Biochemist: A leucine at the very end of the target chain forms part of this site on RimM, a bacterial ribosome maturation factor. The binder is a nanobody, numbered sequentially along its chain.

The target: MQKREETHEENHYVVIGKILDTYGLGGGLKLQAYLDRKRWKGIRRVYLKRRGGPYVPFELESLKAHGKDQLIVKFAGFDSLEKVKGFKGAKVFLPRKELPSKKRGEYYYFELEGLEVITESGKPLGKVSGVVEQKPYDLLEIDGGKTYIPFVKELVKDVNIEGRKLVVSNILSEL

The starting nanobody: DVQLQASGGGSVQAGGSLRLSCVASQNTLSFYWMGWYRQVPGSQRERVALIKKDIGIYAGSVEGRFTISRDNAKNSIYLQMNNLKPEDSAVYYCRAKRDRSYWGQGTQVTVSS

This is the structural model for those sequences.
Amino acid sequence: MQKREETHEENHYVVIGKILDTYGLGGGLKLQAYLDRKRWKGIRRVYLKRRGGPYVPFELESLKAHGKDQLIVKFAGFDSLEKVKGFKGAKVFLPRKELPSKKRGEYYYFELEGLEVITESGKPLGKVSGVVEQKPYDLLEIDGGKTYIPFVKELVKDVNIEGRKLVVSNILSEL
Amino acid sequence: DVQLQASGGGSVQAGGSLRLSCVASQNTLSFYWMGWYRQVPGSQRERVALIKKDIGIYAGSVEGRFTISRDNAKNSIYLQMNNLKPEDSAVYYCRAKRDRSYWGQGTQVTVSS
């Protein structure tokens, strides 16, 4: 059935946060950020989606840091508690093409999953099965946790999203 | 030419801990991947843990149990091995790698049930 293929729109949106609760009486919303909060500065519009419904755009009027990994946001035209109380629990999306620019080897979580990992000399090491968020650097989980590779430039030499490959240092396969 | 001196091996009961040390003859900690490999007779030497600067890499079988660390002032690396299992029994070798590899002598770790 042709309808079982993913649509262009569904492949184009990525979740970037979640509205946790209202904040104050003036239309503020407390938002859990899934992107680095500094990257939100360039975002002018986000999308919310109800189950089964379309992605609905909302213009960001303001945002400010809140706690460790949260933001207080306001949507243009939504200036009271009554107008925004229904937003609690909503997931916040961007189209993939509107994601903030990547810098210094930054990649979105979904871009890394499924990449085939090879060494600089071409030896296969498995596929990225996930990303473990931790400090001071994230770990790439390989083949369901058979090994973990720090996501740092000393080890990750090239990321080819279109070619579905990730090149790593030979140190990971050498004796 | 880099010379490596490993120490800290021994015998311990399962669930116990050991700490391996490796001292390098030259300043290697900033420029080399330093680390530990182990070998059971009849098998290939396998990577246990590597460190360069603040970056540590672990074999999946030791993740969460072993910690590699460094002390720049002593030009040394360490392997803290906790919750040891009989499967961890092996000769452990220290390595320094940049363009070529330098190896220390082995130190035996034996874990009894």

Structural biologist: That leucine is Leu175. Every structure and outcome here is computed, with binding judged from modelled interfaces rather than measured.

Biochemist: The first step is Tyr32Glu + Trp33Phe in the binder's CDR1, plus Lys52Val + Ile55Phe in CDR2. How does it fare?

Structural biologist: It is predicted to be beneficial and becomes the current lead. Lys52 has no consistent partner, whereas Val52 rests against the target's Leu155 and Ile171, a greasy surface that plausibly suits valine. Phe55 keeps isoleucine's target neighbours, Tyr137, Pro150, Val152 and Glu154. Phe33 shifts from Leu155 and Ile171 to Glu174, and Glu32 grazes Ile171. No single mutation can take the credit.

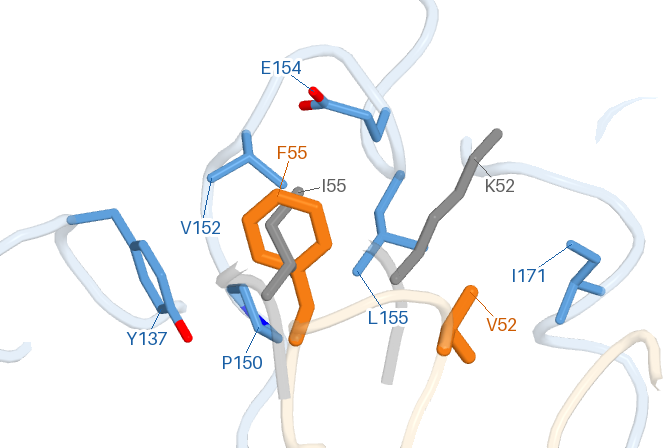
Ile55Phe and Lys52Val near Tyr137, Pro150, Leu155 and Ile171, with old side chains gray, new ones orange and target residues blue. These views use one predicted model apiece and draw its polar contacts as dashes; only those that persist from model to model count as bonds in the text.

Biochemist: What about Phe55Met + Gly56Ala + Ile57Gly + Tyr58Thr, all in CDR2?

Structural biologist: Predicted affinity falls, so the current lead stays. Glycine cannot fill Ile57's place against the target's Pro150, Leu155, Leu172 and Leu175. The nanobody docks differently, and position 58 trades its backbone pairing with target Tyr148 for one with Lys135. Losing a hydrophobic anchor may explain the shift.

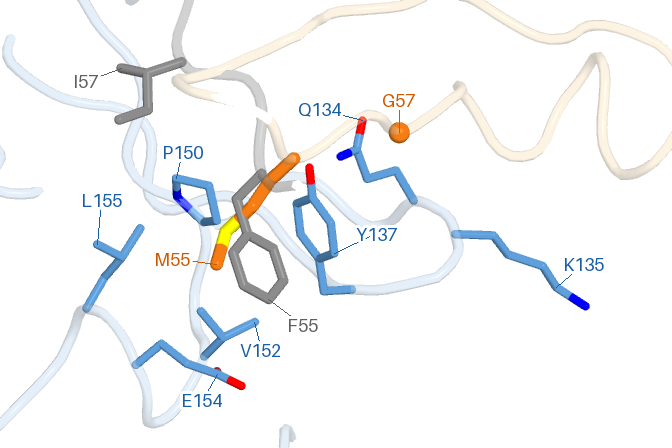
Phe55Met and Ile57Gly with target residues Lys135, Tyr137, Pro150 and Leu155.

Biochemist: And Phe33Leu + Tyr58Phe?

Structural biologist: The pair comes out ahead in the prediction and is carried forward. Leu33 leaves the target's Glu174 and only brushes Ile171. Phe58 retains the backbone pairing with Tyr148 but loses a hydrogen bond to Thr147. These contacts don't explain the gain.

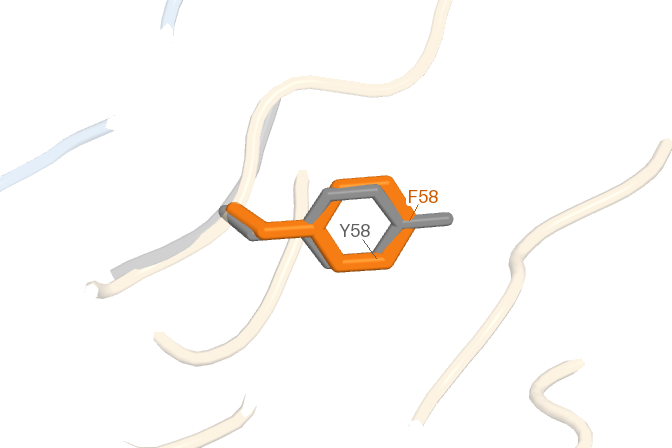
Tyr58Phe, with no target residue close enough to be drawn.

Biochemist: What happens with Leu33Asp + Phe55Val + Ile57Leu?

Structural biologist: This is expected to be a far weaker binder and is dropped. No reliable complex emerges, so I can only infer why. Aspartate brings a charge to a position beside the target's hydrophobic Ile171, valine offers Tyr137 and Pro150 less surface, and leucine reshapes the side chain facing Leu155 and Leu175.

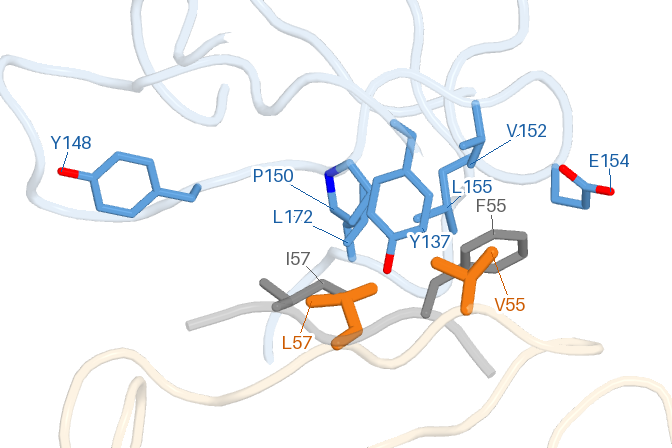
Phe55Val and Ile57Leu with target residues Tyr137, Pro150, Leu155 and Leu172.

Biochemist: How about Leu33Trp + Val52Phe + Phe55Ile + Phe58Tyr?

Structural biologist: It scores far below the current lead. Trp33 reaches the target's Ile171 and Glu174, and Phe52 adds Glu154 to valine's partners. But Ile55 loses Val152, and Tyr58 no longer pairs with the Tyr148 backbone. The extra bulk may push CDR2 off that strand.

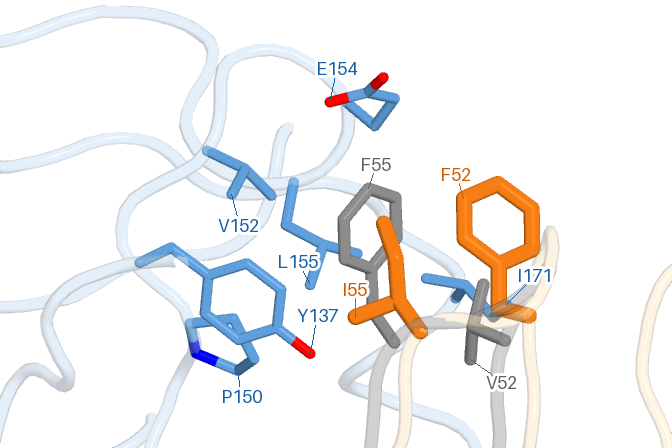
Phe55Ile and Val52Phe with target residues Tyr137, Val152, Glu154, Leu155 and Ile171.

Biochemist: Take Glu32Asp + Leu50Gln + Phe58Leu, plus Arg95Pro in CDR3.

Structural biologist: That set is predicted to be deleterious and isn't kept. Pro95 gives up a salt bridge with the target's Glu174 and leans on Leu175, while the binder's Arg47 and Ile57 lose that leucine. Polar Gln50 skims Leu172 and Leu175, probably a poor match. Asp32 still meets Ile171, and Leu58 keeps the backbone pairing.

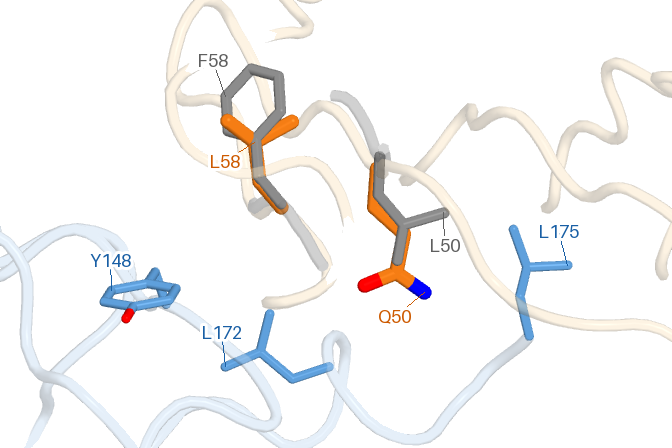
Phe58Leu and Leu50Gln with target residues Tyr148, Leu172 and Leu175.

Biochemist: What does Leu50Pro + Ile57Tyr + Arg95His do?

Structural biologist: Predicted affinity falls sharply, and the current lead stands. The binding mode is too uncertain to read. Proline could distort the binder's strand at position 50, tyrosine may crowd Ile57's space by the target's Leu155 and Leu175, and histidine is unlikely to preserve the salt bridge to Glu174.

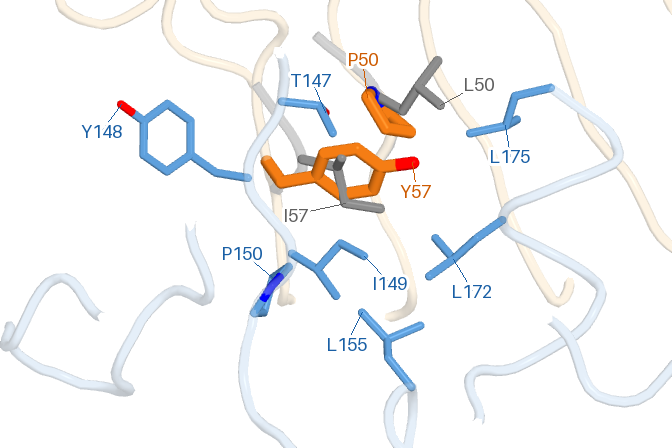
Ile57Tyr and Leu50Pro with target residues Tyr148, Pro150, Leu155 and Leu175.

Biochemist: And Glu32Ser + Val52Leu + Ile57Arg + Phe58Trp?

Structural biologist: It comes out far behind in the prediction and is set aside, again without a trustworthy placement. Arginine would put a charge where Ile57 meets the target's leucines, a plausible cost, though the larger side chains at 52 and 58 could also interfere.

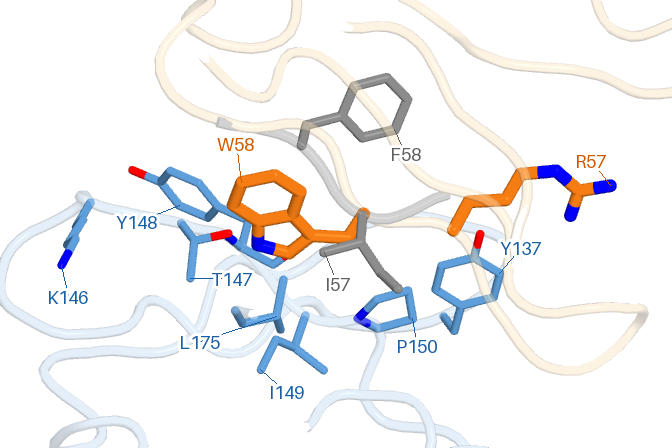
Phe58Trp and Ile57Arg laid onto the earlier design's pose, with target residues Tyr148, Pro150 and Leu175.

Biochemist: Where does Thr28Ile + Leu33Phe + Leu50Phe land?

Structural biologist: It scores above the current lead and replaces it. Phe33 now spans the target's Ile171, Glu174 and Leu175, and Phe50 sits against Leu175, which Leu50 only grazed. Position 28 stays clear of the target. Better cover of the chain end seems to outweigh some costs: binder Glu32 approaches the like-charged Glu174, and Arg95 swaps its salt bridge there for a backbone hydrogen bond.

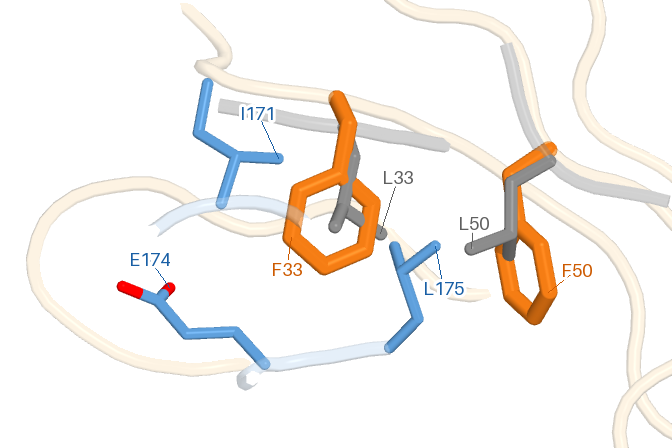
Leu33Phe and Leu50Phe with target residues Ile171, Glu174 and Leu175.

Biochemist: What of Ser30Thr + Phe33Trp + Phe50Leu + Phe58Tyr?

Structural biologist: A much weaker binder is expected, so none of it is kept. Trp33 hydrogen-bonds to the target's Ile171 backbone but loses Leu175, and Leu50 scarcely reaches that leucine. Position 30 remains out of contact, and Tyr58 still pairs with Tyr148. Arg95 regains its salt bridge, which apparently cannot offset the looser fit.

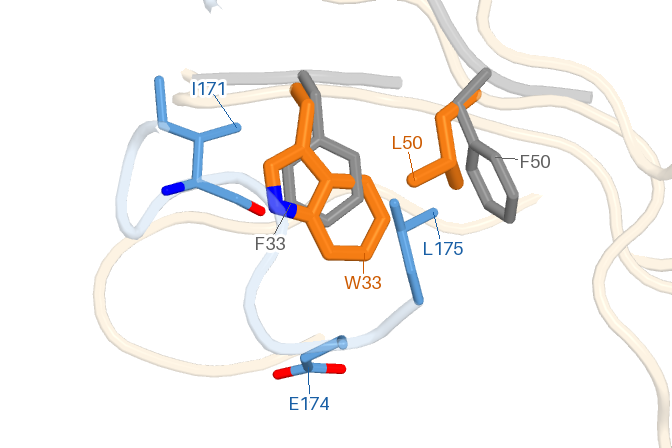
Phe33Trp and Phe50Leu with target residues Ile171, Glu174 and Leu175.

Biochemist: How does Phe33Tyr + Phe50Gln + Phe55Tyr + Lys97Pro compare?

Structural biologist: It is predicted to be strongly deleterious, leaving the current lead in place. Tyr33 and Tyr55 gain hydrogen bonds to the target's Glu174 and Glu154, respectively. However, Tyr33 loses Leu175, Gln50 only skims it, and Pro97 removes CDR3's lysine salt bridge with Glu174. New hydrogen bonds may bring little when water can already satisfy those groups.

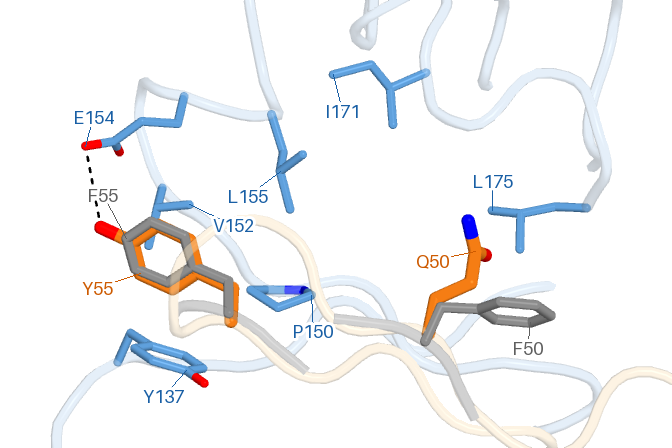
Phe55Tyr and Phe50Gln with target residues Tyr137, Glu154, Ile171 and Leu175.

Biochemist: And Glu32Val + Phe50Leu + Asp54Met?

Structural biologist: This scores well below the current lead and is discarded. Val32 removes the like-charge encounter with the target's Glu174 and meets Ile171, which looks attractive. Leu50 still contacts Leu175, and position 54 remains at the fringe of Tyr137. The cost may lie elsewhere, as the binder's Phe33 loses Leu175 and Lys97 loses its salt bridge.

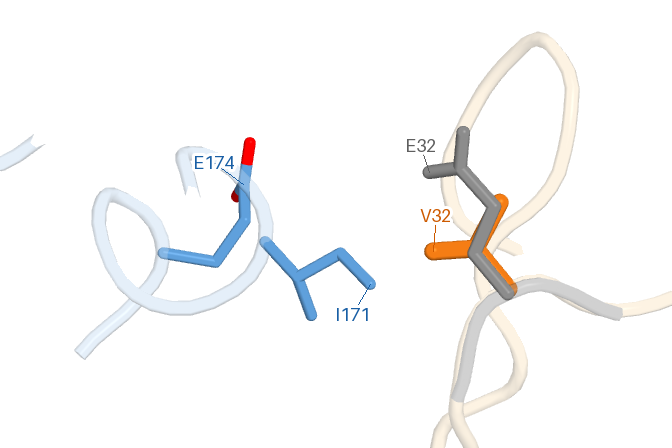
Glu32Val with target residues Ile171 and Glu174.

Biochemist: What follows from Phe50Ala + Ala59Tyr + Arg95Gln?

Structural biologist: Predicted affinity rises, making this the current lead. Ala59 only brushes the target's Lys146, whereas Tyr59 lies against Thr147 and Leu175. Ala50 still touches Leu175, so a ring isn't required there, and shrinking it may make room for the tyrosine. Gln95 lets go of Glu174. The binder's Gly56 and Gly60 gain backbone hydrogen bonds with Tyr137 and Gly145, and Ile57 moves from Leu175 toward Pro150.

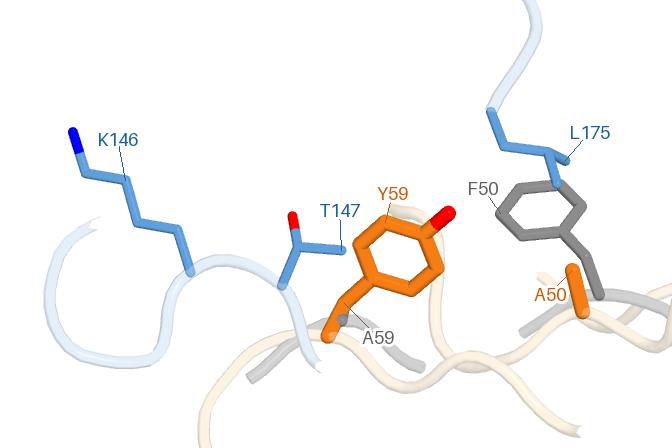
Ala59Tyr and Phe50Ala with target residues Lys146, Thr147 and Leu175.

Biochemist: What about Phe33Arg + Tyr59Arg?

Structural biologist: The pair falls far behind in the prediction and isn't adopted. Arg33 hydrogen-bonds to the target's backbone at Ile171 and Ser173 but gives up Glu174 and Leu175. Arg59 abandons Thr147 and Leu175 and just grazes Lys146, another positive residue. Binder Ala50 also loses Leu175, so uncovering that leucine is a likely cause.

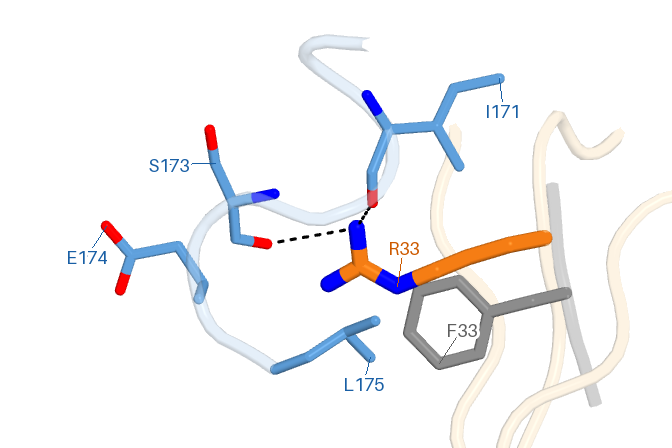
Phe33Arg with target residues Ile171, Ser173, Glu174 and Leu175.

Biochemist: And Asp54Gln + Gly56Leu + Phe58Tyr + Tyr59Asn?

Structural biologist: Predicted affinity falls steeply, and the current lead holds. Gln54 stays peripheral, Leu56 keeps the backbone bond to the target's Tyr137, and Tyr58 adds one to Thr147. But Asn59 loses tyrosine's contacts with Thr147 and Leu175, binder Gly60 parts from Gly145, and Ile57 slips off Leu172. Removing the ring at 59 again looks costly, though it never changes alone.

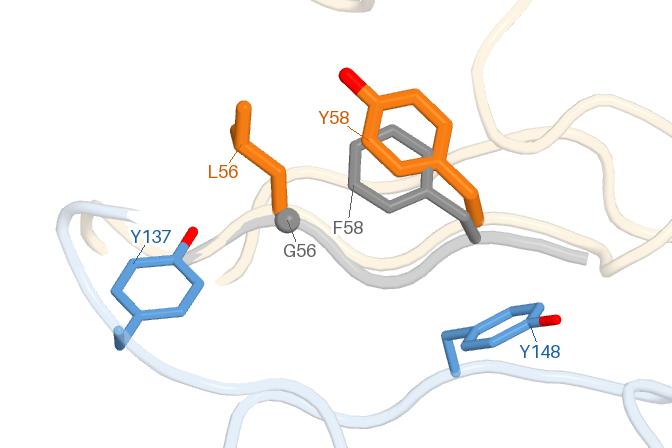
Phe58Tyr and Gly56Leu with target residues Tyr137 and Tyr148.

Biochemist: Which design is best overall?

Structural biologist: The one completed by Phe50Ala + Ala59Tyr + Arg95Gln. It is expected to be a far stronger binder than the start, and its modelled interface is confident. Relative to the start, it carries Thr28Ile + Tyr32Glu + Trp33Phe + Leu50Ala + Lys52Val + Ile55Phe + Tyr58Phe + Ala59Tyr + Arg95Gln.

Its sequence: DVQLQASGGGSVQAGGSLRLSCVASQNILSFEFMGWYRQVPGSQRERVAAIVKDFGIFYGSVEGRFTISRDNAKNSIYLQMNNLKPEDSAVYYCQAKRDRSYWGQGTQVTVSS

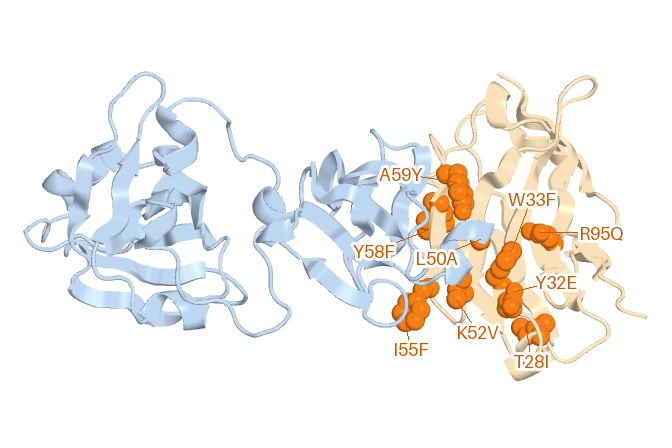
The whole final complex, target pale blue and binder pale orange, with side chains that differ from the start as orange spheres.

Biochemist: So what does this target want from a binder?

Structural biologist: The predictions favor hydrophobic cover of the target's chain end, with the binder's Phe33, Ala50 and Tyr59 around Leu175. They favor a compact Val52 against Leu155 and Ile171, an aromatic Phe55 beside Tyr137, Pro150 and Val152, and a branched, nonpolar Ile57 against Pro150 and Leu172. Backbone hydrogen bonds from binder positions 56, 58 and 60 hold the target's Tyr137, Tyr148 and Gly145. Near Glu174, Lys97 supplies a salt bridge and Arg47 bonds to the target's backbone.

Designs fare worse in the predictions when they replace Ile57 or Phe55, put a charged or larger side chain at 33, introduce glutamine or proline at 50, or remove the ring at 59. Since mutations always come in groups, these are patterns rather than isolated effects, but they argue against trading hydrophobic fit for extra hydrogen bonds.